Designing a minibinder against an archaeal phosphoribosyltransferase

This site asks a binder to fit an uneven surface of loops and strands where lysines and an arginine lie among tyrosines and glycines. Positive charges, aromatic rings and exposed backbone each call for a different kind of partner. The target is the hypoxanthine/guanine phosphoribosyltransferase of Methanohalobium evestigatum, and the binder is a helical protein of 85 residues. All the complexes are models, and the binding outcomes are predicted from them, not measured.

Target sequence: MLDTLQKSLEISPVIKKNNYYYFINPITDGIPSVEPELLQEIANHIVENTKMNVDKIVSIEAMGIPIATSLSLKSGVPLSIIRKRKYGLNGEIAVSQSTGYSKGQLYINGIESGDRILIVDDVVSTGGTLQSVIKALIDAGSIIDEVVVIVERGEGVSKLKEMNIPVKSLIKINVDEKGVSIREVNGGKQ

Starting binder: MSEKERVKKEFEENLKEVQKQNEELADYAVENPEAWPLEDKMHDLFDDVEIFAESADVEDLKKYIKELKSLQKEFEEIKAKIESR

Modelled complex:
Amino acid sequence: MLDTLQKSLEISPVIKKNNYYYFINPITDGIPSVEPELLQEIANHIVENTKMNVDKIVSIEAMGIPIATSLSLKSGVPLSIIRKRKYGLNGEIAVSQSTGYSKGQLYINGIESGDRILIVDDVVSTGGTLQSVIKALIDAGSIIDEVVVIVERGEGVSKLKEMNIPVKSLIKINVDEKGVSIREVNGGKQ
Amino acid sequence: MSEKERVKKEFEENLKEVQKQNEELADYAVENPEAWPLEDKMHDLFDDVEIFAESADVEDLKKYIKELKSLQKEFEEIKAKIESR
């Protein structure tokens, strides 16, 4: 289903930079606005199709936060946010940079060994940043019950699956000069 | 080595240096908020590189190198300022 999300993606503006077609969307960019109905549709879909018996929902700033917040409110599960800024707190985990072009340093706080984690991320293309975060959480003794990606573009989700990471994406898209097209709707009922 | 190969190597070397500087800057930033604007600039560039660098041509890579070198200079300035206290 995910009709609101599909329509939102299909009307996304596309800009070209460095021979790459970049789409702009409320879920990935917060632009023009993140509508309550869209957040509710996504959160309802995840709760209906994902086991929410976890200790923490984990997401990465910035645009993972709106969806993870909606999910936390609906499920009653606490949310921990991975930040770009080091706080120096006891137990803070620095995420090692992976090979290739990934985000800069990330820092995890509020996760304890043995925690069962649901990771929610807004968009995955290469998967490098998400892979580094997952490795850091596992090395710290966390259990990754599932990784939910709202928008999949590229091969990152496939690479994570090849590593036996329990990951799913809600919508897979293609982006070109003509715009955004939906390739797959992979919600649990499809 | 082709021009693109040489420029790509230079880009990657400078990116690695700024990534290392960002790690050090994060330590300073815990107690020194004047480091935060440079952290923001570095993170903005890292986000841009993550999305667009793989598709970049030689001229785009040269623009990244120029930005990376500017960040390296800013890092040395803020480091010197913080350490002089």

Each design adds substitutions to the baseline, the best binder so far, and is compared with it. Substitutions always refer to the binder.

The first design is E54P, in helix 2, where Glu54 only grazes the target's Tyr101. Predicted binding is essentially unchanged. Proline rests against the tyrosine, while the binder's Glu12 and Glu50 lose their contacts with it. Gains and losses may cancel, and the starting binder remains the baseline.

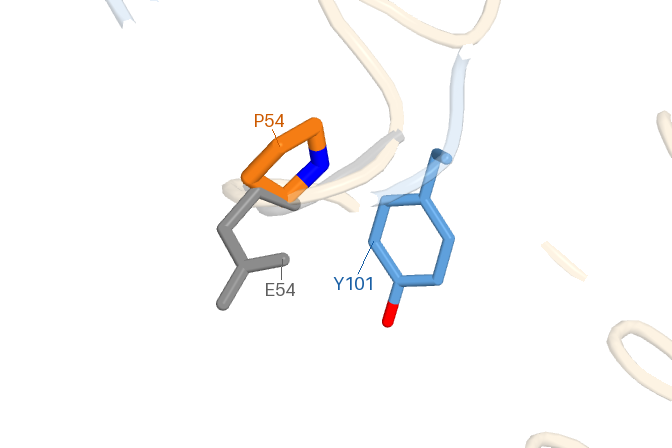
E54P beside the target's Tyr101, with the old side chain in gray, the new one in orange and target residues in blue. In every panel, a dashed line is a polar contact in that particular model; the description keeps to bonds found in a majority of the models.

In E12D/F52L, Glu12 of helix 1 starts out packed and hydrogen-bonded against the target's Tyr101. Phe52 of helix 2 lies across the target's Lys17, Asn18, Tyr20 and Tyr22, with a backbone hydrogen bond to Asn18. The pair is predicted to weaken binding. Asp12 keeps only the hydrogen bond, and Leu52 only Lys17 and Tyr20. Both side chains are smaller and cover less of the target, so either could be responsible.

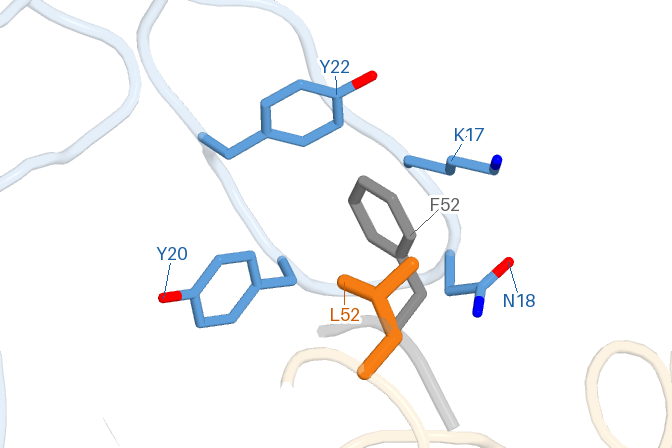
F52L with the target's Lys17, Asn18, Tyr20 and Tyr22.

H43L/D60I replaces two polar residues. His43 in helix 2 touches the target's Lys84 and Gly104 and hydrogen-bonds to the Lys84 backbone, while Asp60 in helix 3 rests on the target's Asn18. Predicted binding weakens sharply. Leu43 retains only the packing on Lys84, and Ile60 still meets Asn18, but the binder's Phe52 loses its backbone bond there. The cost cannot be divided between the substitutions.

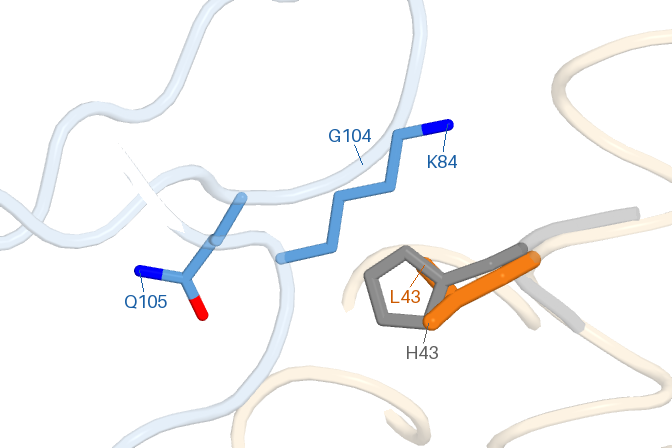
H43L with the target's Lys84, Gly104 and Gln105.

F52L alone removes the ring that spans the target's Lys17, Asn18, Tyr20 and Tyr22. It is predicted to weaken binding. Leucine reaches only the tyrosines, and the binder's Ser55 and Ala56 come away from the target's Asn19 and Asn18, respectively. A broad aromatic face probably holds this end of helix 2 against the target better than a branched chain does.

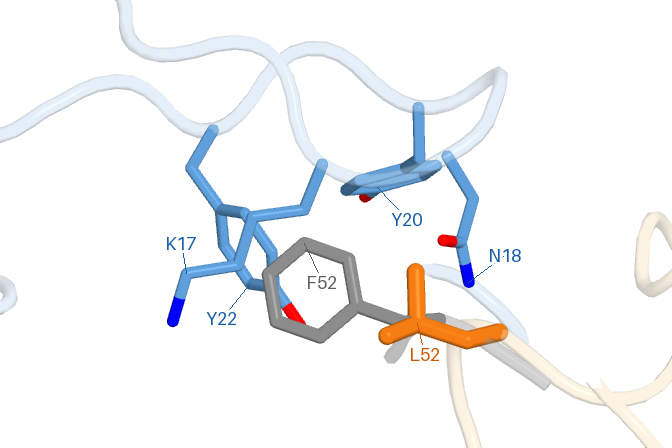
F52L among the target's Lys17, Asn18, Tyr20 and Tyr22.

E39L changes a helix 2 glutamate that brushes the target's Arg85. The prediction stays about level. Leucine makes similarly faint contact with the target's Lys84, suggesting a peripheral position where the charge matters little. The baseline stays.

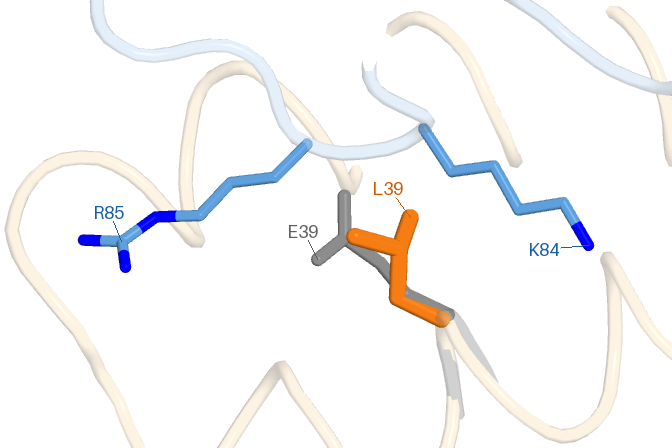
E39L near the target's Lys84 and Arg85.

E50D shortens a helix 2 side chain that lies along the target's Tyr101, Ser102 and Lys103 and hydrogen-bonds to its Thr129. Binding is predicted to hold steady. Yet aspartate makes no lasting contact, so Glu50 may contribute less than its position suggests. The substitution is not carried forward.

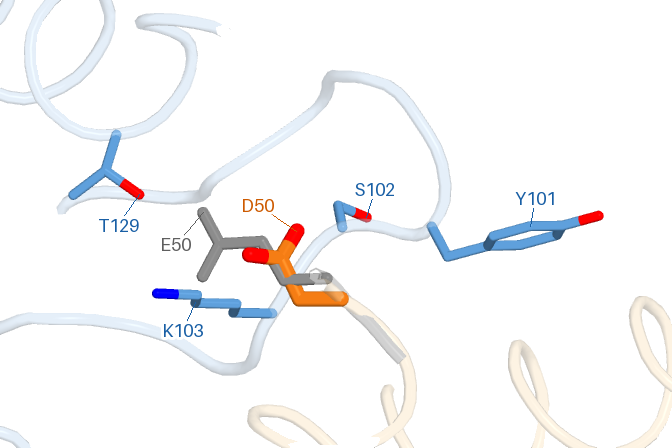
E50D with the target's Tyr101, Ser102, Lys103 and Thr129.

Q19Y falls in helix 1, where Gln19 touches and hydrogen-bonds to the target's Gln97. It is predicted to strengthen binding. Tyrosine still lies against Gln97, but also reaches the target's Gly104 and hydrogen-bonds to the backbone of Ser102. Glycine leaves the loop backbone exposed, which likely suits a flat ring with a hydroxyl at its tip. Q19Y becomes the baseline.

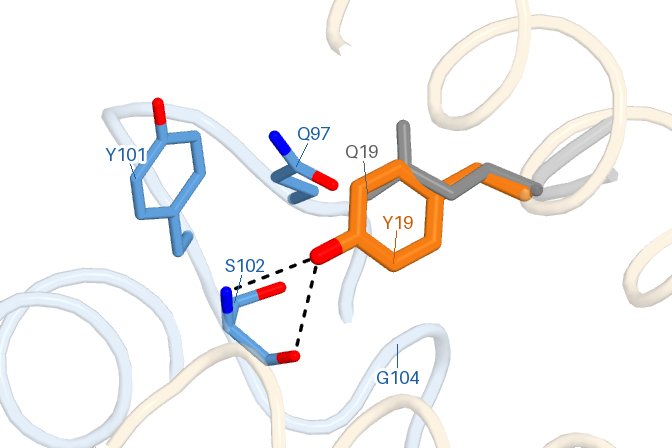
Q19Y with the target's Gln97, Tyr101, Ser102 and Gly104.

D47N/A53I alters helix 2 at Asp47, which forms salt bridges with the target's Lys84 and Lys103, and at Ala53, which sits against its Tyr101. The pair is predicted to weaken binding greatly. Neutral Asn47 loses the bridges and only skims Lys103. Ile53 stays on Tyr101, while the binder's Glu50 leaves both Tyr101 and Lys103. Lost charge pairing and crowding by isoleucine are both plausible causes.

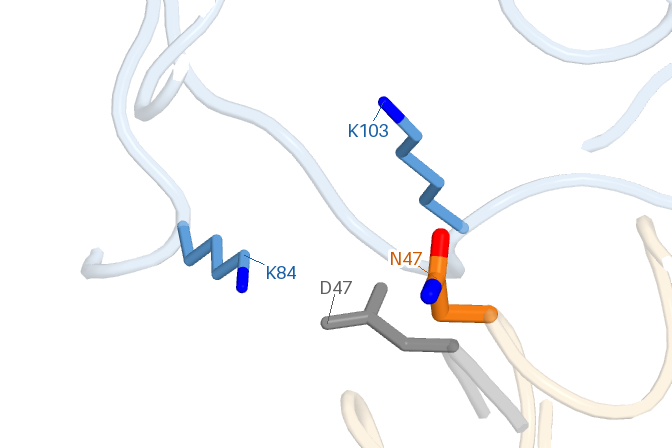
D47N with the target's Lys84 and Lys103.

With E39P, the glutamate in light contact with the target's Arg85 becomes proline. Weaker binding is predicted. Pro39 has no stable contact, and the binder's Val30 slips off the target's Tyr87. Since leucine is tolerated here, the likely problem is proline's restricted backbone and missing amide hydrogen, which could disturb helix 2.

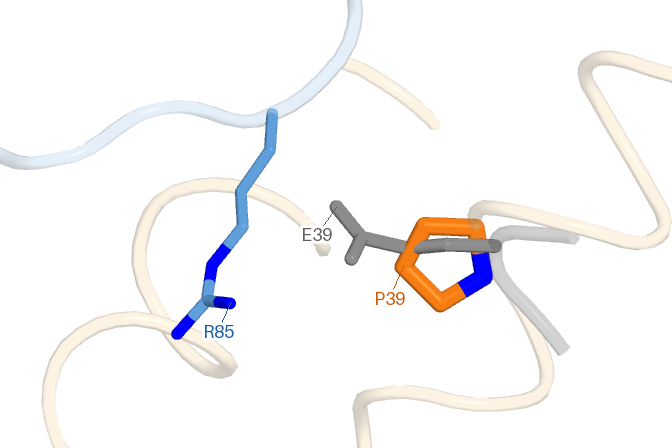
E39P near the target's Arg85.

D60L replaces the helix 3 aspartate resting on the target's Asn18. This is predicted to weaken binding. Leucine keeps the contact, but the binder's Asp48 loses its salt bridge to the target's Lys17. Together with the earlier design containing Ile60, this suggests that a hydrophobic side chain is a poor neighbor for this polar loop.

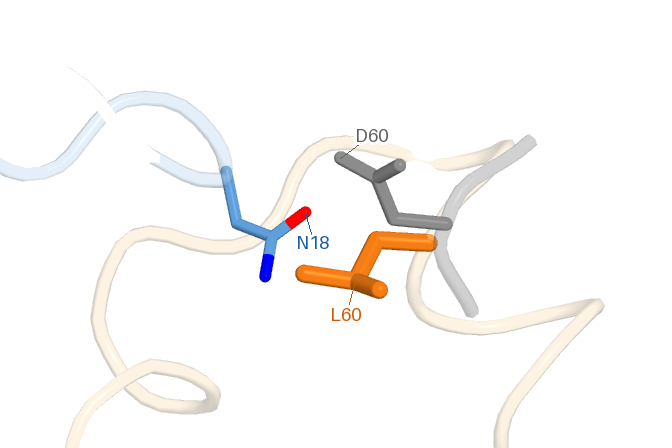
D60L beside the target's Asn18.

F46Y adds a hydroxyl to the helix 2 ring that lies on the target's Lys103 and Gly104. Predicted binding weakens. Tyrosine touches the same residues, while the binder's Glu50 loses its packing on Lys103. The hydroxyl gains no hydrogen bond to the target and may be awkward to accommodate, though the contacts leave the cause uncertain.

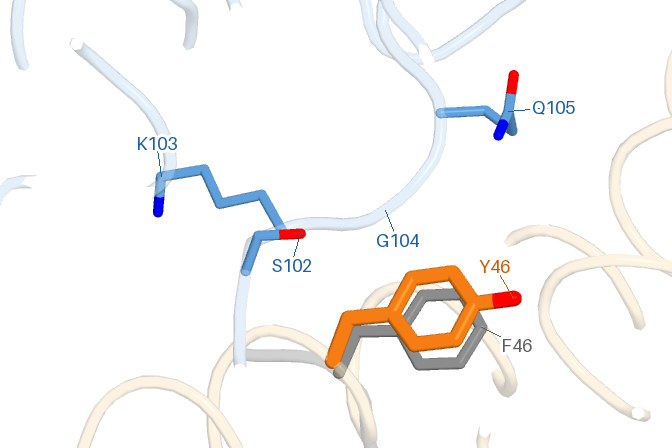
F46Y with the target's Ser102, Lys103, Gly104 and Gln105.

A56Q lies in the loop after helix 2, where Ala56 nestles against the target's Asn18. The models predict much weaker binding. Glutamine finds no stable partner, and the binder's Ser55 loses its packing on the target's Asn19. This close approach probably has room only for a small residue.

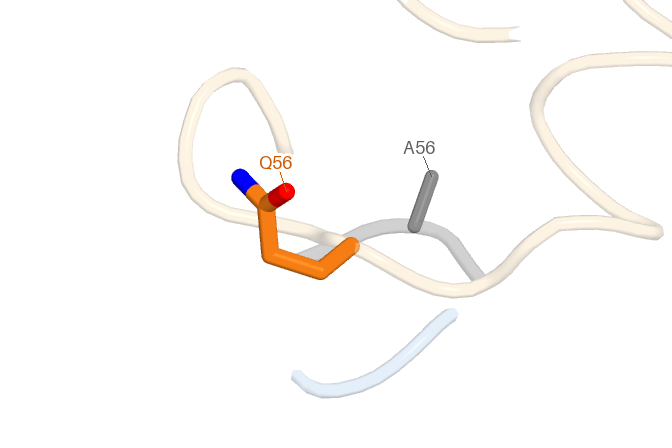
A56Q with the old binder overlaid on the new pose and no target residue near enough to draw.

H43F/A53G changes His43, which lies on the target's Lys84 and hydrogen-bonds to its backbone, and Ala53, which contacts the target's Tyr101. Together they are predicted to strengthen binding. Phe43 gives up the hydrogen bond but lies against both Lys84 and Arg85, while Gly53 only grazes Tyr101. An aromatic face can suit these long, positively charged side chains, and glycine may give the tyrosine room. Neither substitution is tested alone, so the gain belongs to the pair, which joins Q19Y in the baseline.

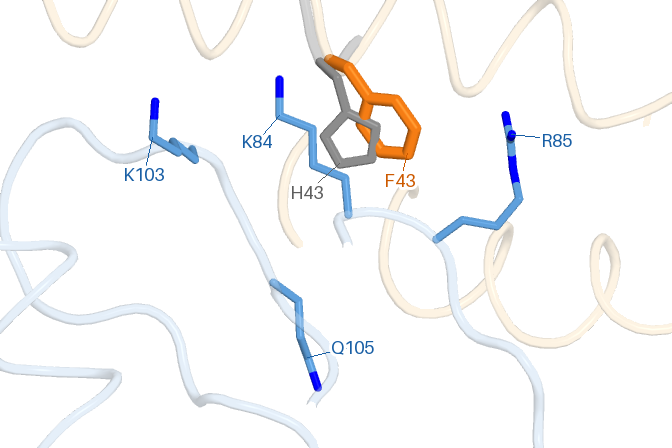
H43F with the target's Lys84, Arg85, Lys103 and Gln105.

F46L takes away the ring on the target's Lys103 and Gly104. It is predicted to weaken binding. Leucine only brushes that loop, and the binder's Tyr19 loses Gly104 as well. With tyrosine also disfavored, position 46 appears to need a flat ring without a polar tip.

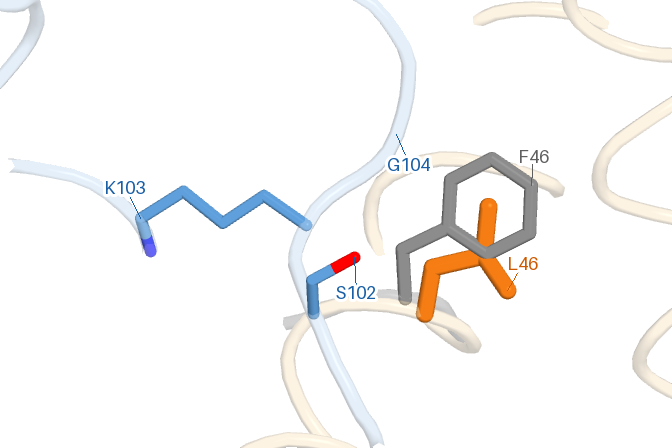
F46L with the target's Ser102, Lys103 and Gly104.

E23K reverses the charge of a helix 1 residue that rests on the target's Gln105. Binding is predicted to weaken. Lysine hardly reaches the glutamine, and added positive charge is probably unwelcome near so basic a surface.

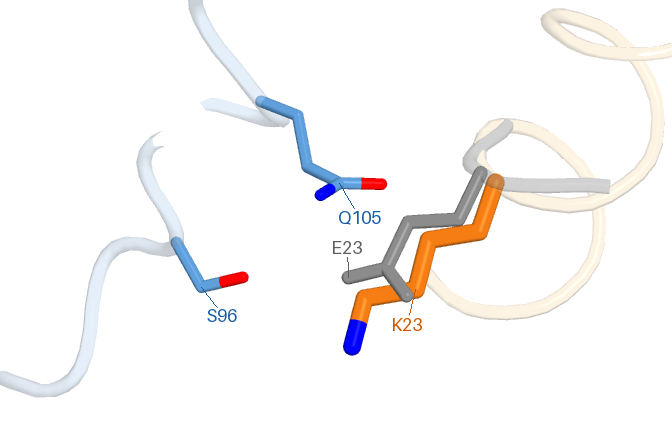
E23K with the target's Ser96 and Gln105.

F11K replaces a helix 1 phenylalanine packed against the target's Tyr101. The predicted result is far weaker binding. Lysine makes no lasting contact, the binder's Glu12 loses its hydrogen bond to Tyr101, and its Phe46 and Asp47 let go of the target's Lys103. Phe11 likely forms part of a hydrophobic seat for the tyrosine, which helps position the rest of that loop.

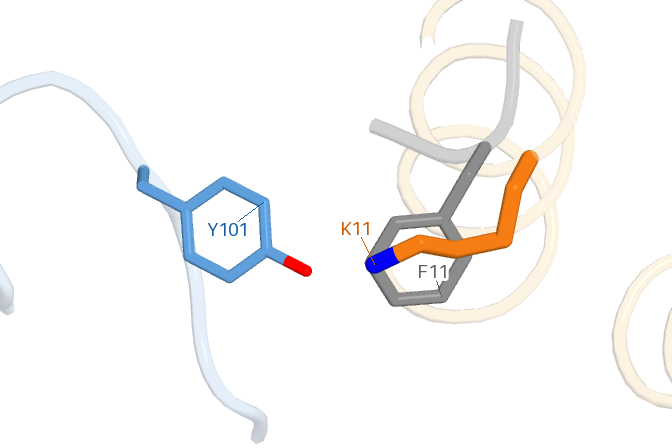
F11K beside the target's Tyr101.

A26V enlarges a helix 1 alanine that sits against the target's Lys86. It is predicted to weaken binding substantially. Valine keeps that contact and adds the target's Tyr107, but the binder's Phe43 leaves the target's Arg85, and the salt bridge to Lys84 passes from the binder's Asp47 to its Asp40. The extra bulk seems to push the interface out of its earlier fit.

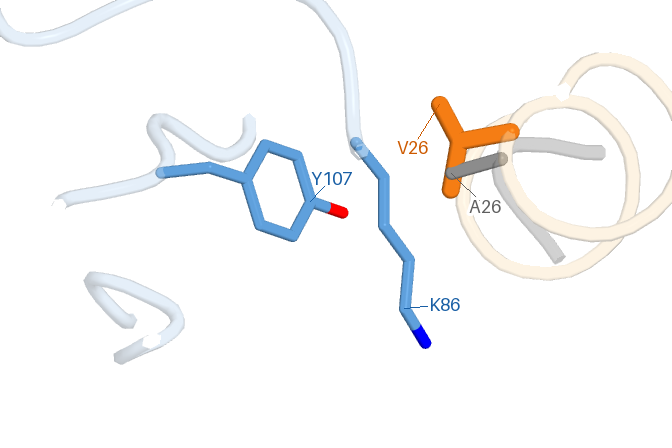
A26V with the target's Lys86 and Tyr107.

V49I/E54P changes two helix 2 residues that both touch the target's Tyr101 in this baseline. The prediction is for weaker binding. Both replacements stay on the ring, but the binder's Leu15 loses contact with it and Glu12 loses its hydrogen bond. Isoleucine may crowd the tyrosine, although E54P was neutral only in the starting binder and could share the cost.

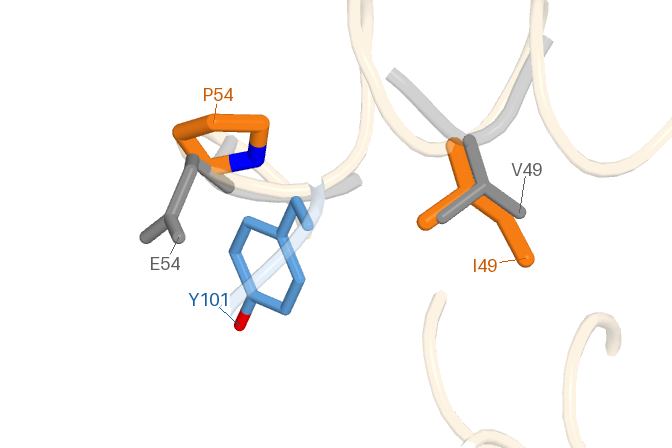
V49I/E54P around the target's Tyr101.

The best design overall is Q19Y/H43F/A53G. It is predicted to bind more strongly than the starting binder, and its interface is modeled with confidence.

Final binder: MSEKERVKKEFEENLKEVYKQNEELADYAVENPEAWPLEDKMFDLFDDVEIFGESADVEDLKKYIKELKSLQKEFEEIKAKIESR

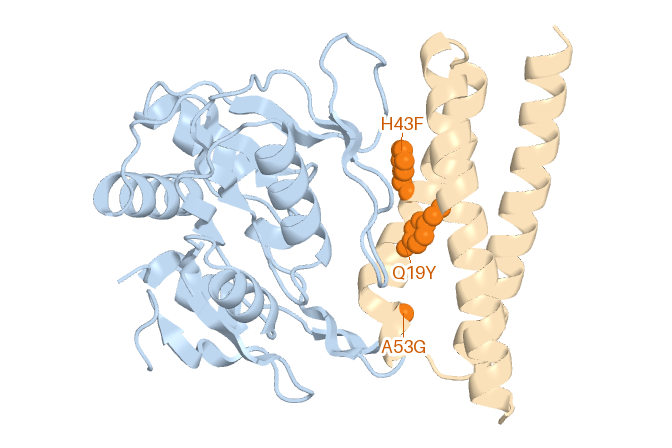
The final complex, with the target in pale blue, the binder in pale orange and side chains that differ from the start as orange spheres.

The predictions favor aromatic side chains at several points on the binder: Phe11 against the target's Tyr101, Tyr19 and Phe46 on its Gly104 loop, and Phe52 across its Lys17, Asn18, Tyr20 and Tyr22. Phe43 on the target's Lys84 and Arg85 is favored as a pair with Gly53. The binder's acidic residues complement the target's charges, with Asp27 meeting Lys86, Asp47 meeting Lys84 and Lys103, and Asp48 meeting Lys17, though none of these is tested alone. Binder positions 39, 50 and 54 each tolerate at least one substitution.

The predictions also favor keeping binder positions 26 and 56 small, position 60 polar and position 23 acidic. They argue against lysine at 11 or 23, leucine at 46 or 52, tyrosine at 46, proline at 39, and the combinations tried that add bulk around the target's Tyr101.